The target is a bacterial PH domain-containing protein: MAESNDNDNDNLERWVQTFNKGHGYAGVFNSDTKDDMRIVERSTIEEWRVSIEMEFGIVSDTPQPNPDDPPDFFVSIGGQQLNVELVQMVEQEYKQRAANDETPFSGQLFQDMQWSRERFVSKLNELIANKGKKYEKAGVRIDVLLIHTAEPWLTSTEAQAWLEVEEIMPHPSIRSASLLFDYEPGRGVDHWPVLTVCGELIQKS

The starting binder is a nanobody (VHH): QVQLVESGGGLVQVGGSLRLSCVVSGSISSIYFMGWYRQAPGKRREMVADITLFGRKLYAGSVKGRFTISRDNAKKTSYLQMNNVKPEDTGVYYCRLEGAKFYWGQGTQVTVSS

A model of the two together, with the target as the first chain:
């Protein structure tokens, strides 16, 4: 008889392994080889698949990597093949510091790392607009822009509250956007938090 | 050279249990998937279980709730715990590692008898 306590230990092990590649902040996602990055991206999209099933009841097939990116992956949901592009939402300055082994940042106050509603909305709008322009020029439409954040001071609870009161600006080349967080201990579930940023993950007939 | 060596196969009675092991030898990045696939006679090789870089365990529907995959990164070993086995679980079980490229083991036979 399998015990559910294995999931709690596995969740902690997974979280520790995410941090062990580097200094926790963007360390795993700053891999030195494109083969390693492919495995990191594949692992991230598998976490997204679990999360949308658990939160939205949406079941998908195994992601198919696209060697001619964009998009990064093809994912089938309900018989529809979707173009899925994975991007990271990070502060570029903090990402560069982590890549240089400068974390935790010397002299940094806790409040310097806090996210505000205004910063959050601005960052999402900037990311969607910039990626949308790139896909428009490439002649590619993205069905899901999968935005992954490993920001240590941005919680899914605060992000959810902000998305309930803010409208994120869409782009015609991007049908929908999802925001995926890393594992958050203490939620009582093992899947990574996921929020809808804009659009609908699947179209209703 | 990277080599994958499976062990633990054999004959098991219906409803019984069996534990497969796969040891990775050679020099390889720490960034990889590990998984188990199986092939019954006359059928295509199919996924049984995968474990991702982040430790997410993925299972084929036919084995969910009965099989458990695990990984020991320090020993570079993957395990497949097979419980409540059924005749349709009979086949050759292959360890797979997805890294810079795909690596396969030689396979270990599992035979479920009534």
């Amino acid at each position: 008889m399998a015990e559910s306590n294995d999931n709690d230990n596995d969740n902690l092990e997974r979280w520790v392994q995410t941090f062990n590649k580097g200094h926790g902040y963007a360390g795993v996602f700053n891999s030195d080889t494109k083969d390693d990055m492919r495995i990191v991206e594949r692992s991230t999209i598998e976490e997204w698949r679990v999360s949308i099933e658990m939160e939205f009841g949406i079941v998908s097939d195994t992601p198919q990597p696209n060697p001619d990116d964009p998009p990064d992956f093809f994912v089938s949901i309900g018989g529809q093949q979707l173009n899925v592009e994975l991007v990271q939402m990070v502060e570029q300055e903090y990402k560069q510091r982590a890549a240089n082994d400068e974390t935790p940042f010397s002299g940094q106050l806790f409040q310097d790392m806090q996210w505000s509603r205004e910063r959050f909305v601005s960052k999402l709008n900037e990311l969607i607009a910039n990626k949308g322009k790139k896909y428009e020029k490439a002649g590619v439409r993205i069905d899901v822009l999968l935005i992954h954040t490993a920001e240590p001071w941005l919680t899914s609870t605060e992000a959810q509250a902000w998305l309930e009161v803010e409208e994120i600006m869409p782009h015609p080349s991007i049908r929908s956007a999802s925001l995926l967080f890393d594992y958050e201990p203490g939620r009582g579930v093992d899947h990574w938090p996921v929020l809808t940023v804009c659009g609908e993950l699947i179209q209703k007939s | 050279q990277v080599q994958l060596v499976e062990s633990g196969g054999g004959l098991v009675q219906v409803g019984g249990s069996l534990r497969l092991s796969c040891v990775v030898s050679g020099s390889i990045s720490s960034i990889y998937f590990m998984g188990w696939y199986r092939q019954a006679p006359g059928k295509r090789r199919e996924m049984v279980a995968d474990i991702t870089l982040f430790g997410r365990k993925l299972y084929a529907g036919s084995v969910k709730g009965r099989f458990t995959i695990s990984r020991d990164n320090a020993k570079k070993t993957s395990y497949l715990q097979m419980n409540n086995v059924k005749p349709e679980d009979t086949g050759v079980y292959y360890c797979r590692l997805e890294g810079a490229k795909f690596y396969w083991g030689q396979g270990t036979q599992v035979t479920v008898s009534s």

The site centers on a helical stretch of the target from Asp35 to Val50, flanked by loop residues around Val28 and Trp192. It mixes greasy side chains (Ile39, Val40) with acids (Asp36, Glu46, Glu47, Asp190) and a basic Arg42. The nanobody meets it with all three binding loops, CDR1 to CDR3, and its residues are numbered sequentially, without an antibody scheme.

Every structure and binding outcome here comes from calculation, with no experiment behind it. Each mutant is compared with the parent, meaning the best design so far.

What happens when the binder takes Arg56Tyr and Leu58Arg in CDR2, plus Ala100Trp in CDR3?

Prediction: Computed binding goes down sharply, and the mutant cannot be placed reliably on the target. In the parent, Arg56 forms salt bridges with the target's Glu47 and Asp190, Leu58 rests against Glu46, and Ala100 grazes Asp35 and Arg38. Tyrosine cannot make those salt bridges, but any of the mutations could share the blame.

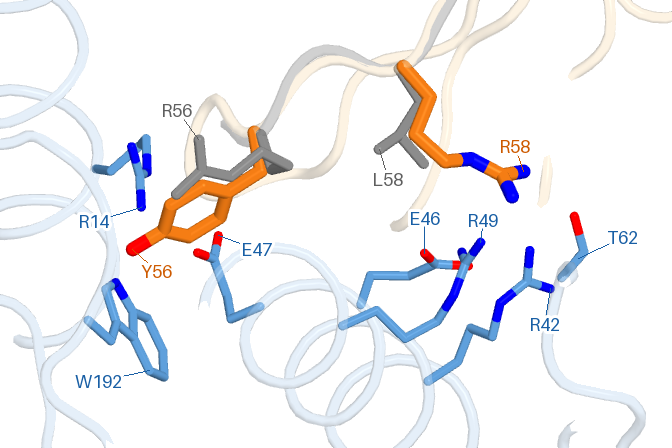
Arg56Tyr and Leu58Arg, laid onto the parent's pose near the target's Glu46 and Glu47, with old side chains gray, new ones orange and target residues blue. Only one of the repeated predictions is pictured each time, with dashes for its possible hydrogen bonds; the text follows the consensus of the predictions, so the two can differ.

How does Gly55Arg, in CDR2, fare?

Prediction: It is disfavored by the calculation, with no dependable pose. Gly55 only brushes the target's Arg14, so the mutation may push a long, positive side chain toward another of the same charge.

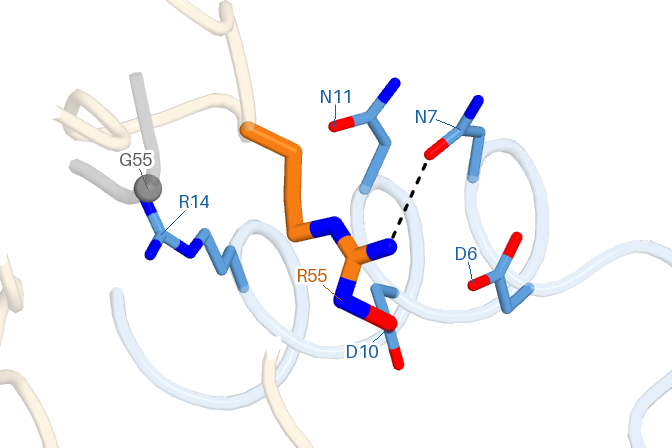
Gly55Arg with the target's Asp10, Asn11 and Arg14.

What about Arg56Lys, which keeps the positive charge?

Prediction: This mutant ranks far lower, and its placement is uncertain. Besides its salt bridges, Arg56 lies against the target's Val50 and hydrogen bonds to the backbone of Asp190. Arginine's flat, branched tip can serve several partners at once, which the shorter lysine probably cannot.

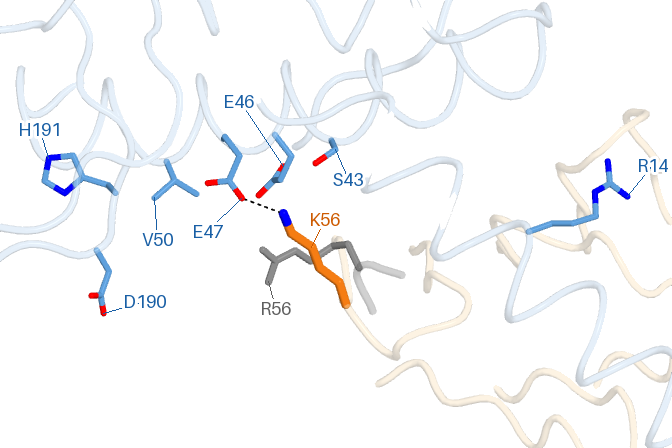
Arg56Lys with the target's Glu47, Val50 and Asp190.

What does Gly99Tyr do in CDR3?

Prediction: Computed binding goes up. Glycine hardly reaches the target's Ile39, whereas tyrosine lies against Asp35, Asp36 and Ile39 and hydrogen bonds to Asp36. A ring with a polar tip seems well suited to this partly greasy, partly acidic patch. The binder's Phe33 and Leu53 also pick up contacts, and the mutant becomes the parent.

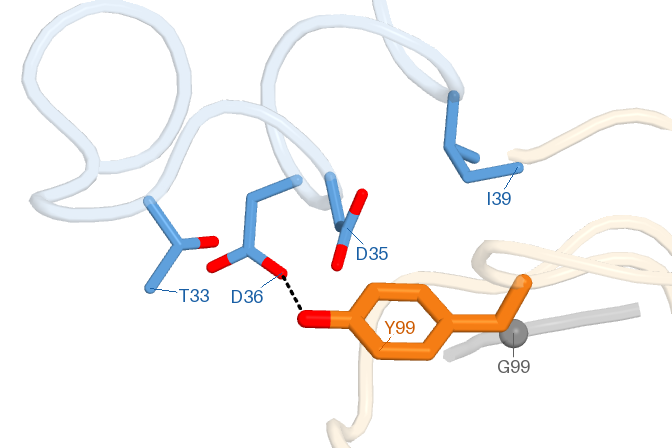
Gly99Tyr with the target's Asp35, Asp36 and Ile39.

Back in CDR2, what is the effect of Gly55Asn?

Prediction: The mutation is computed to be favorable. Asn55 settles against the target's Arg14, which glycine only skimmed. The neighboring Phe54 gains a backbone hydrogen bond to that arginine, although Leu53 loses touch with the target's Ile39. A modest, neutral side chain may fit where arginine's length and charge did not. Asn55 is carried forward.

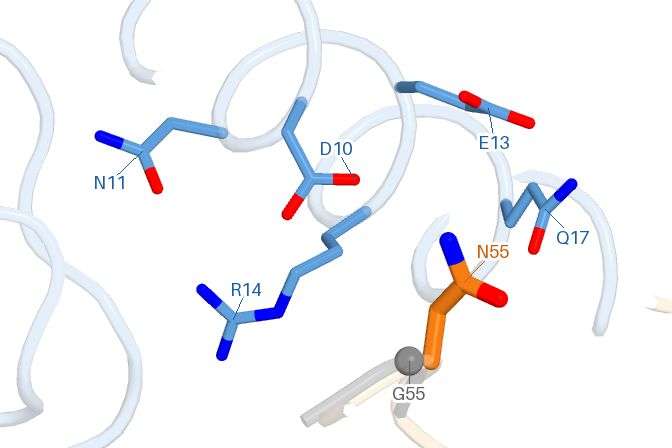
Gly55Asn with the target's Asn11 and Arg14.

How does the calculation treat Ile31Lys, in CDR1?

Prediction: Lysine is favored. Ile31 has no consistent contact in this parent, while Lys31 reaches the target's Val28, Asp36 and Val40. Its long carbon chain can lie along the valines, and its charge may suit the nearby acid, though no salt bridge appears. The binder's Thr52 also gains a hydrogen bond to the target's Ser43. Lys31 joins the parent.

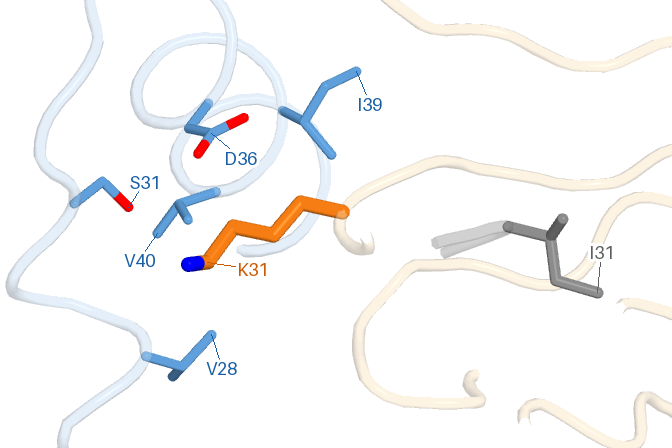
Ile31Lys, with the old binder laid onto the new pose, beside the target's Val28, Asp36 and Val40.

What follows from Leu53Ser, in CDR2?

Prediction: It is expected to hurt badly, and no convincing pose emerges. Leu53 covers the target's Val28, Ile39 and Val40. Serine is small and polar, so it likely leaves that hydrophobic patch unfilled.

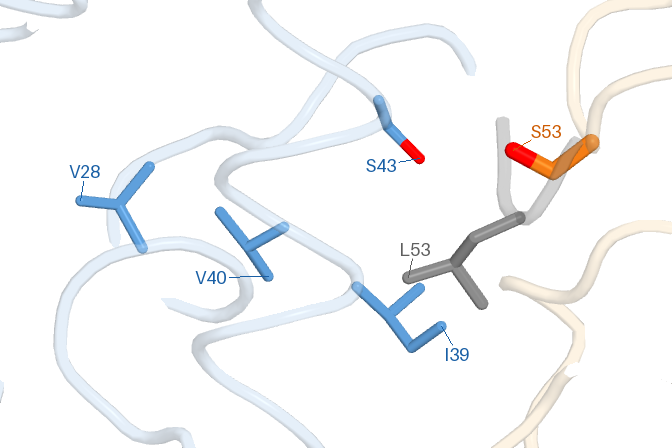
Leu53Ser with the target's Val28, Ile39 and Val40.

How do Phe54Asp, Glu98Gln and Ala100Asn behave together?

Prediction: The mutant is strongly disfavored by the calculation and lacks a reliable pose. Phe54 normally nestles among target residues including Val28, Phe29, Thr44 and Trp192, an awkward home for a charged aspartate. Glutamine also cannot keep Glu98's salt bridge to the target's Arg42, and Ala100 had been touching Asp35. The separate costs are unknown.

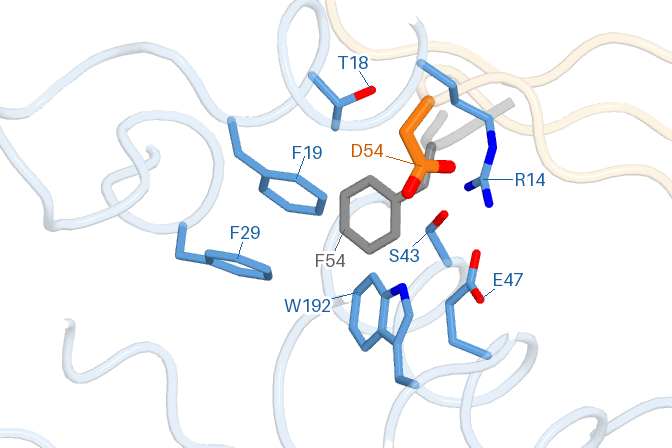
Phe54Asp laid onto the parent's pose, near the target's Phe29, Glu47 and Trp192.

What if Thr52Asp is made in CDR2?

Prediction: Computed binding falls steeply, leaving the pose in doubt. Thr52 hydrogen bonds to the target's Ser43 and sits against Glu46. Aspartate would put a negative charge beside that glutamate, and it may also fit the space less well.

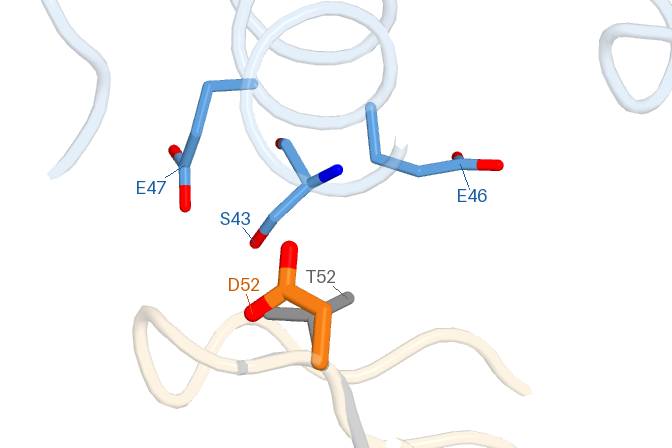
Thr52Asp laid onto the parent's pose, near the target's Ser43, Glu46 and Glu47.

What does Arg56Lys do in the current parent?

Prediction: Again it ranks far lower, with no trustworthy placement. Arg56 still links the target's Glu47 and Asp190, and the mutations gathered elsewhere do not compensate for replacing it. Positive charge alone appears insufficient here.

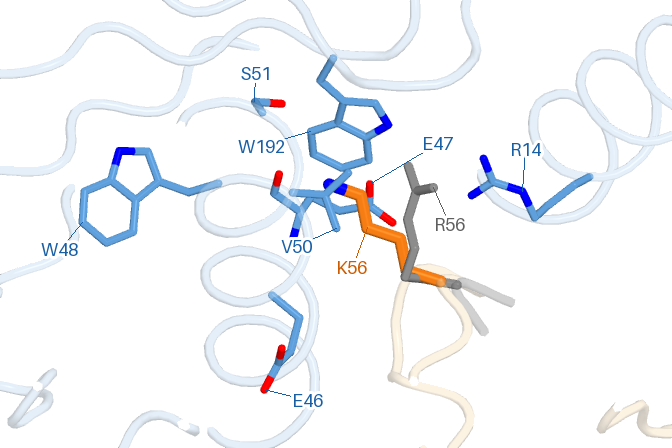
Arg56Lys laid onto the parent's pose, near the target's Glu46, Glu47 and Val50.

What comes of the consecutive CDR2 mutations Thr52Lys, Leu53Gly and Phe54Val?

Prediction: Together they are computed to be highly unfavorable, and the model finds no firm pose. They remove the threonine that bonds to the target's Ser43, the leucine over Ile39 and Val40, and the ring beside Trp192. Lost hydrophobic bulk is a plausible cause, but no single mutation can be picked out.

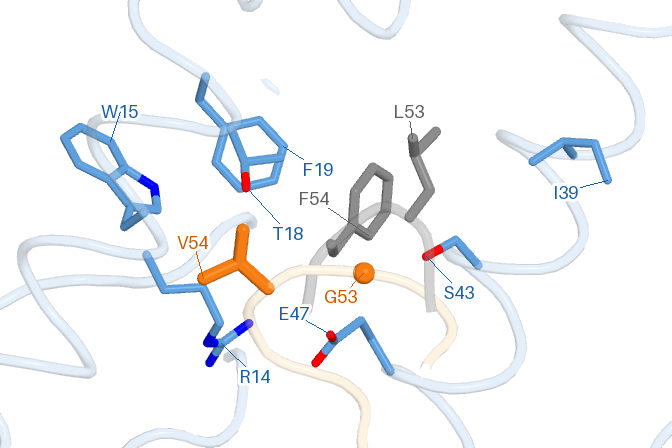
Phe54Val and Leu53Gly laid onto the parent's pose, near the target's Thr18, Ile39 and Ser43.

How does Leu53Tyr compare with the parent?

Prediction: It ranks about level. Tyrosine keeps leucine's contacts with the target's Ile39 and Val40, trades Val28 for Lys21, and hydrogen bonds to Lys21's backbone. Meanwhile the binder's Lys31 slips off Val28, and Phe54 off both Val28 and Phe29. Gains and losses seem to cancel, and the parent keeps Leu53.

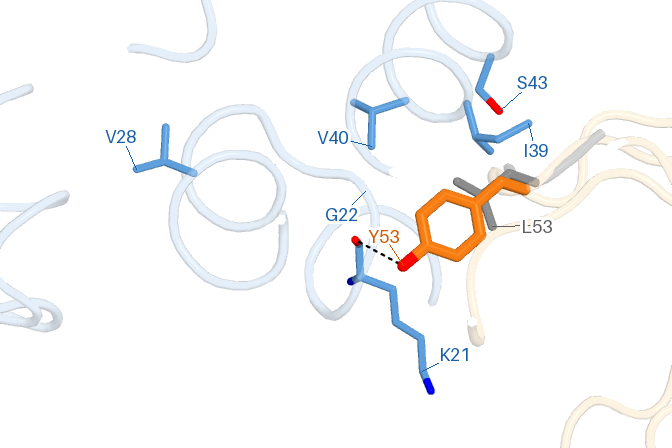
Leu53Tyr with the target's Lys21, Ile39 and Val40.

What is the result of Lys31Leu, in CDR1?

Prediction: Computed binding drops a long way. Leucine touches only the target's Asp36, giving up Val28 and Val40, and the binder's Phe33 comes away from Ile39 and Ser43. Since lysine also outranked isoleucine, reach and perhaps charge seem to matter more here than greasiness.

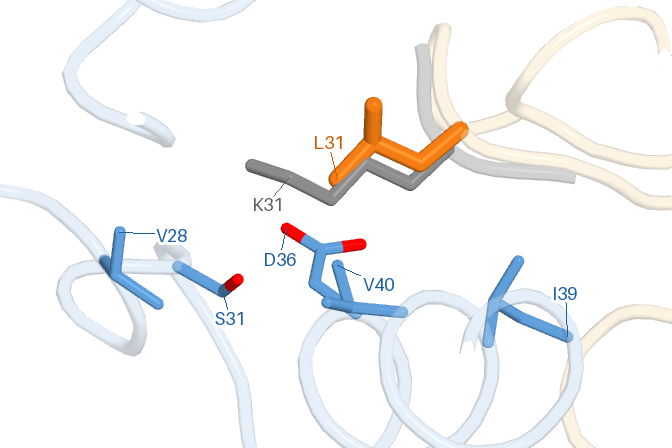
Lys31Leu with the target's Val28, Asp36 and Val40.

And Thr52Lys on its own?

Prediction: The calculation disfavors it heavily. Lysine might seem a natural partner for the target's Glu46, yet it makes no lasting contact, and threonine's hydrogen bond to Ser43 is gone. The binder's Lys31 and Phe54 also leave the target's Val28. With both aspartate and lysine ranking poorly, this position probably needs something compact and uncharged.

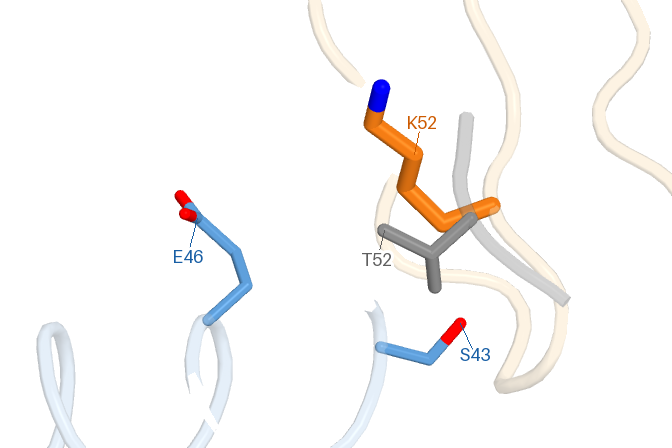
Thr52Lys with the target's Ser43 and Glu46.

What happens with Lys31Ile, Phe54Tyr and Tyr99Arg, one in each loop?

Prediction: The combination is expected to hurt a great deal. Ile31 touches the target's Asp36 and Ile39 but misses Val28 and Val40. Tyr54 gains a hydrogen bond to Thr44 while losing Thr18, Val28 and Phe29. Arg99 forms a salt bridge with Asp36 but leaves Ile39. The new polar bonds may not repay the lost hydrophobic contact, though the mutations cannot be judged separately.

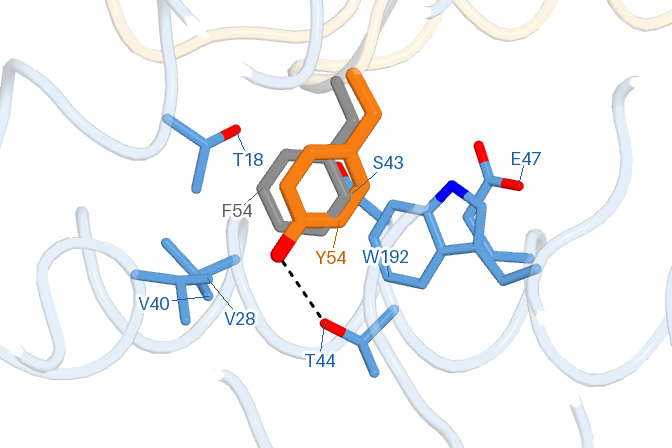
Phe54Tyr with the target's Val28, Thr44 and Trp192.

Where does Leu58Ile, in CDR2, land?

Prediction: Computed binding is essentially unchanged. Isoleucine leans on the target's Glu46 just as leucine does, so either shape seems acceptable. The binder's Thr52 and Phe54 lose hydrogen bonds to the target's Ser43 at no evident cost. Leu58 stays.

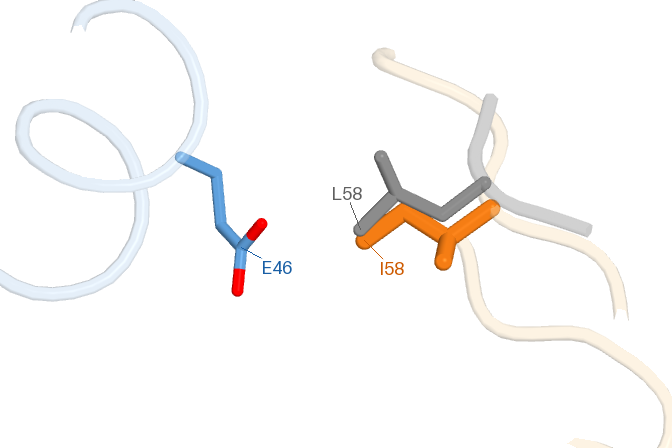
Leu58Ile with the target's Glu46.

What do Phe33Ile, Lys57Gly and Ala100Gly do together across the three loops?

Prediction: This mutant ranks higher. Ile33 keeps phenylalanine's contacts with the target's Ile39 and Arg42 but drops Ser43. Position 57 has no stable contact before or after, and Gly100 only grazes Asp35, which alanine rested on. The binder's Asp50 gains a salt bridge to the target's Arg42, although the binder's Arg96 now sits near that like charge, and hydrogen bonds from Thr52 and Phe54 disappear. Smaller side chains may let the loops resettle, but no one mutation can take the credit. All three are carried forward.

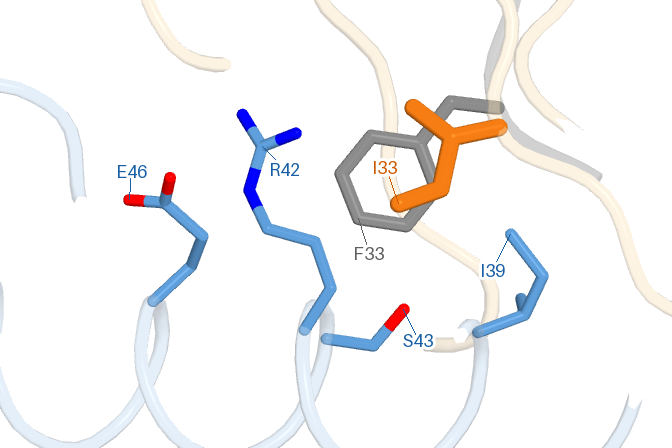
Phe33Ile with the target's Ile39, Arg42 and Ser43.

What about Leu53Ile and Leu58Ile in CDR2, with Tyr99Lys in CDR3?

Prediction: The calculation rates this mutant about even with the parent. Ile53 still covers the target's Ile39 and Val40, and Ile58 still meets Glu46. Lys99 gives up tyrosine's contact with Ile39 and its hydrogen bonds to Thr33 and Asp36, forming a salt bridge with Asp36 instead. That may be a fair exchange, at least in this combination. The parent is retained.

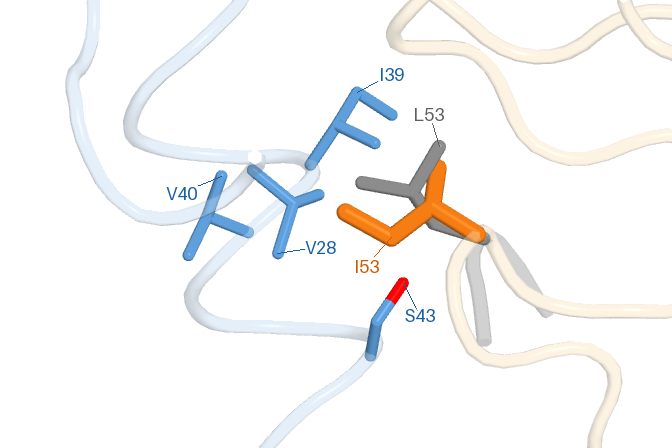
Leu53Ile with the target's Ile39, Val40 and Ser43.

The best design overall carries Ile31Lys, Phe33Ile, Gly55Asn, Lys57Gly, Gly99Tyr and Ala100Gly. It ranks far higher than the start in computed binding, and its interface is modelled with confidence.

Its sequence is: QVQLVESGGGLVQVGGSLRLSCVVSGSISSKYIMGWYRQAPGKRREMVADITLFNRGLYAGSVKGRFTISRDNAKKTSYLQMNNVKPEDTGVYYCRLEYGKFYWGQGTQVTVSS

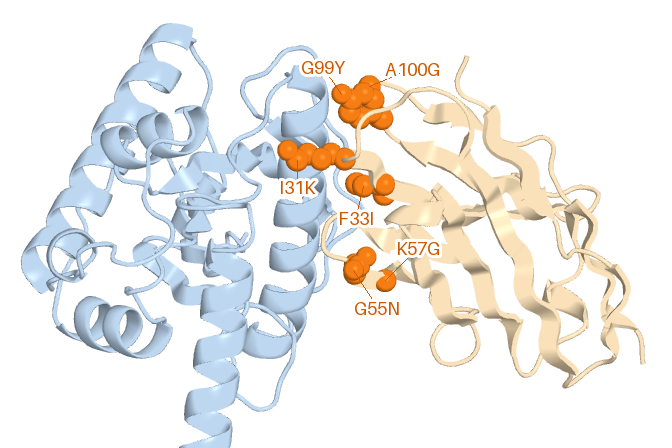
The whole final complex, with the target pale blue, the binder pale orange and side chains that differ from the start as orange spheres.

So what does this target want from a binder? The predictions favor a hydrophobic core in CDR2. Position 53 needs bulk over the target's Ile39 and Val40: leucine or tyrosine serves, as does isoleucine in one combination. Phe54 fills the space by the target's Phe29 and Trp192, and every mutant replacing it ranks far lower, though each carries other mutations too.

Around that core, the predictions favor arginine at 56 for the target's Glu47 and Asp190, threonine at 52 beside Ser43, and leucine or isoleucine at 58 against Glu46. Near the target's Asp36, they favor a long lysine at 31 and tyrosine over glycine at 99. Asparagine is preferred to glycine at 55. The binder's Asp50 and Glu98 pair with the target's Arg42 beside Ile33, although none of these is tested alone.

The calculations argue against aspartate or lysine at 52, a small side chain at 53, arginine at 55, lysine at 56 and leucine at 31. Even on this acid-rich surface, a positive charge appears to help only where the side chain carrying it also fits.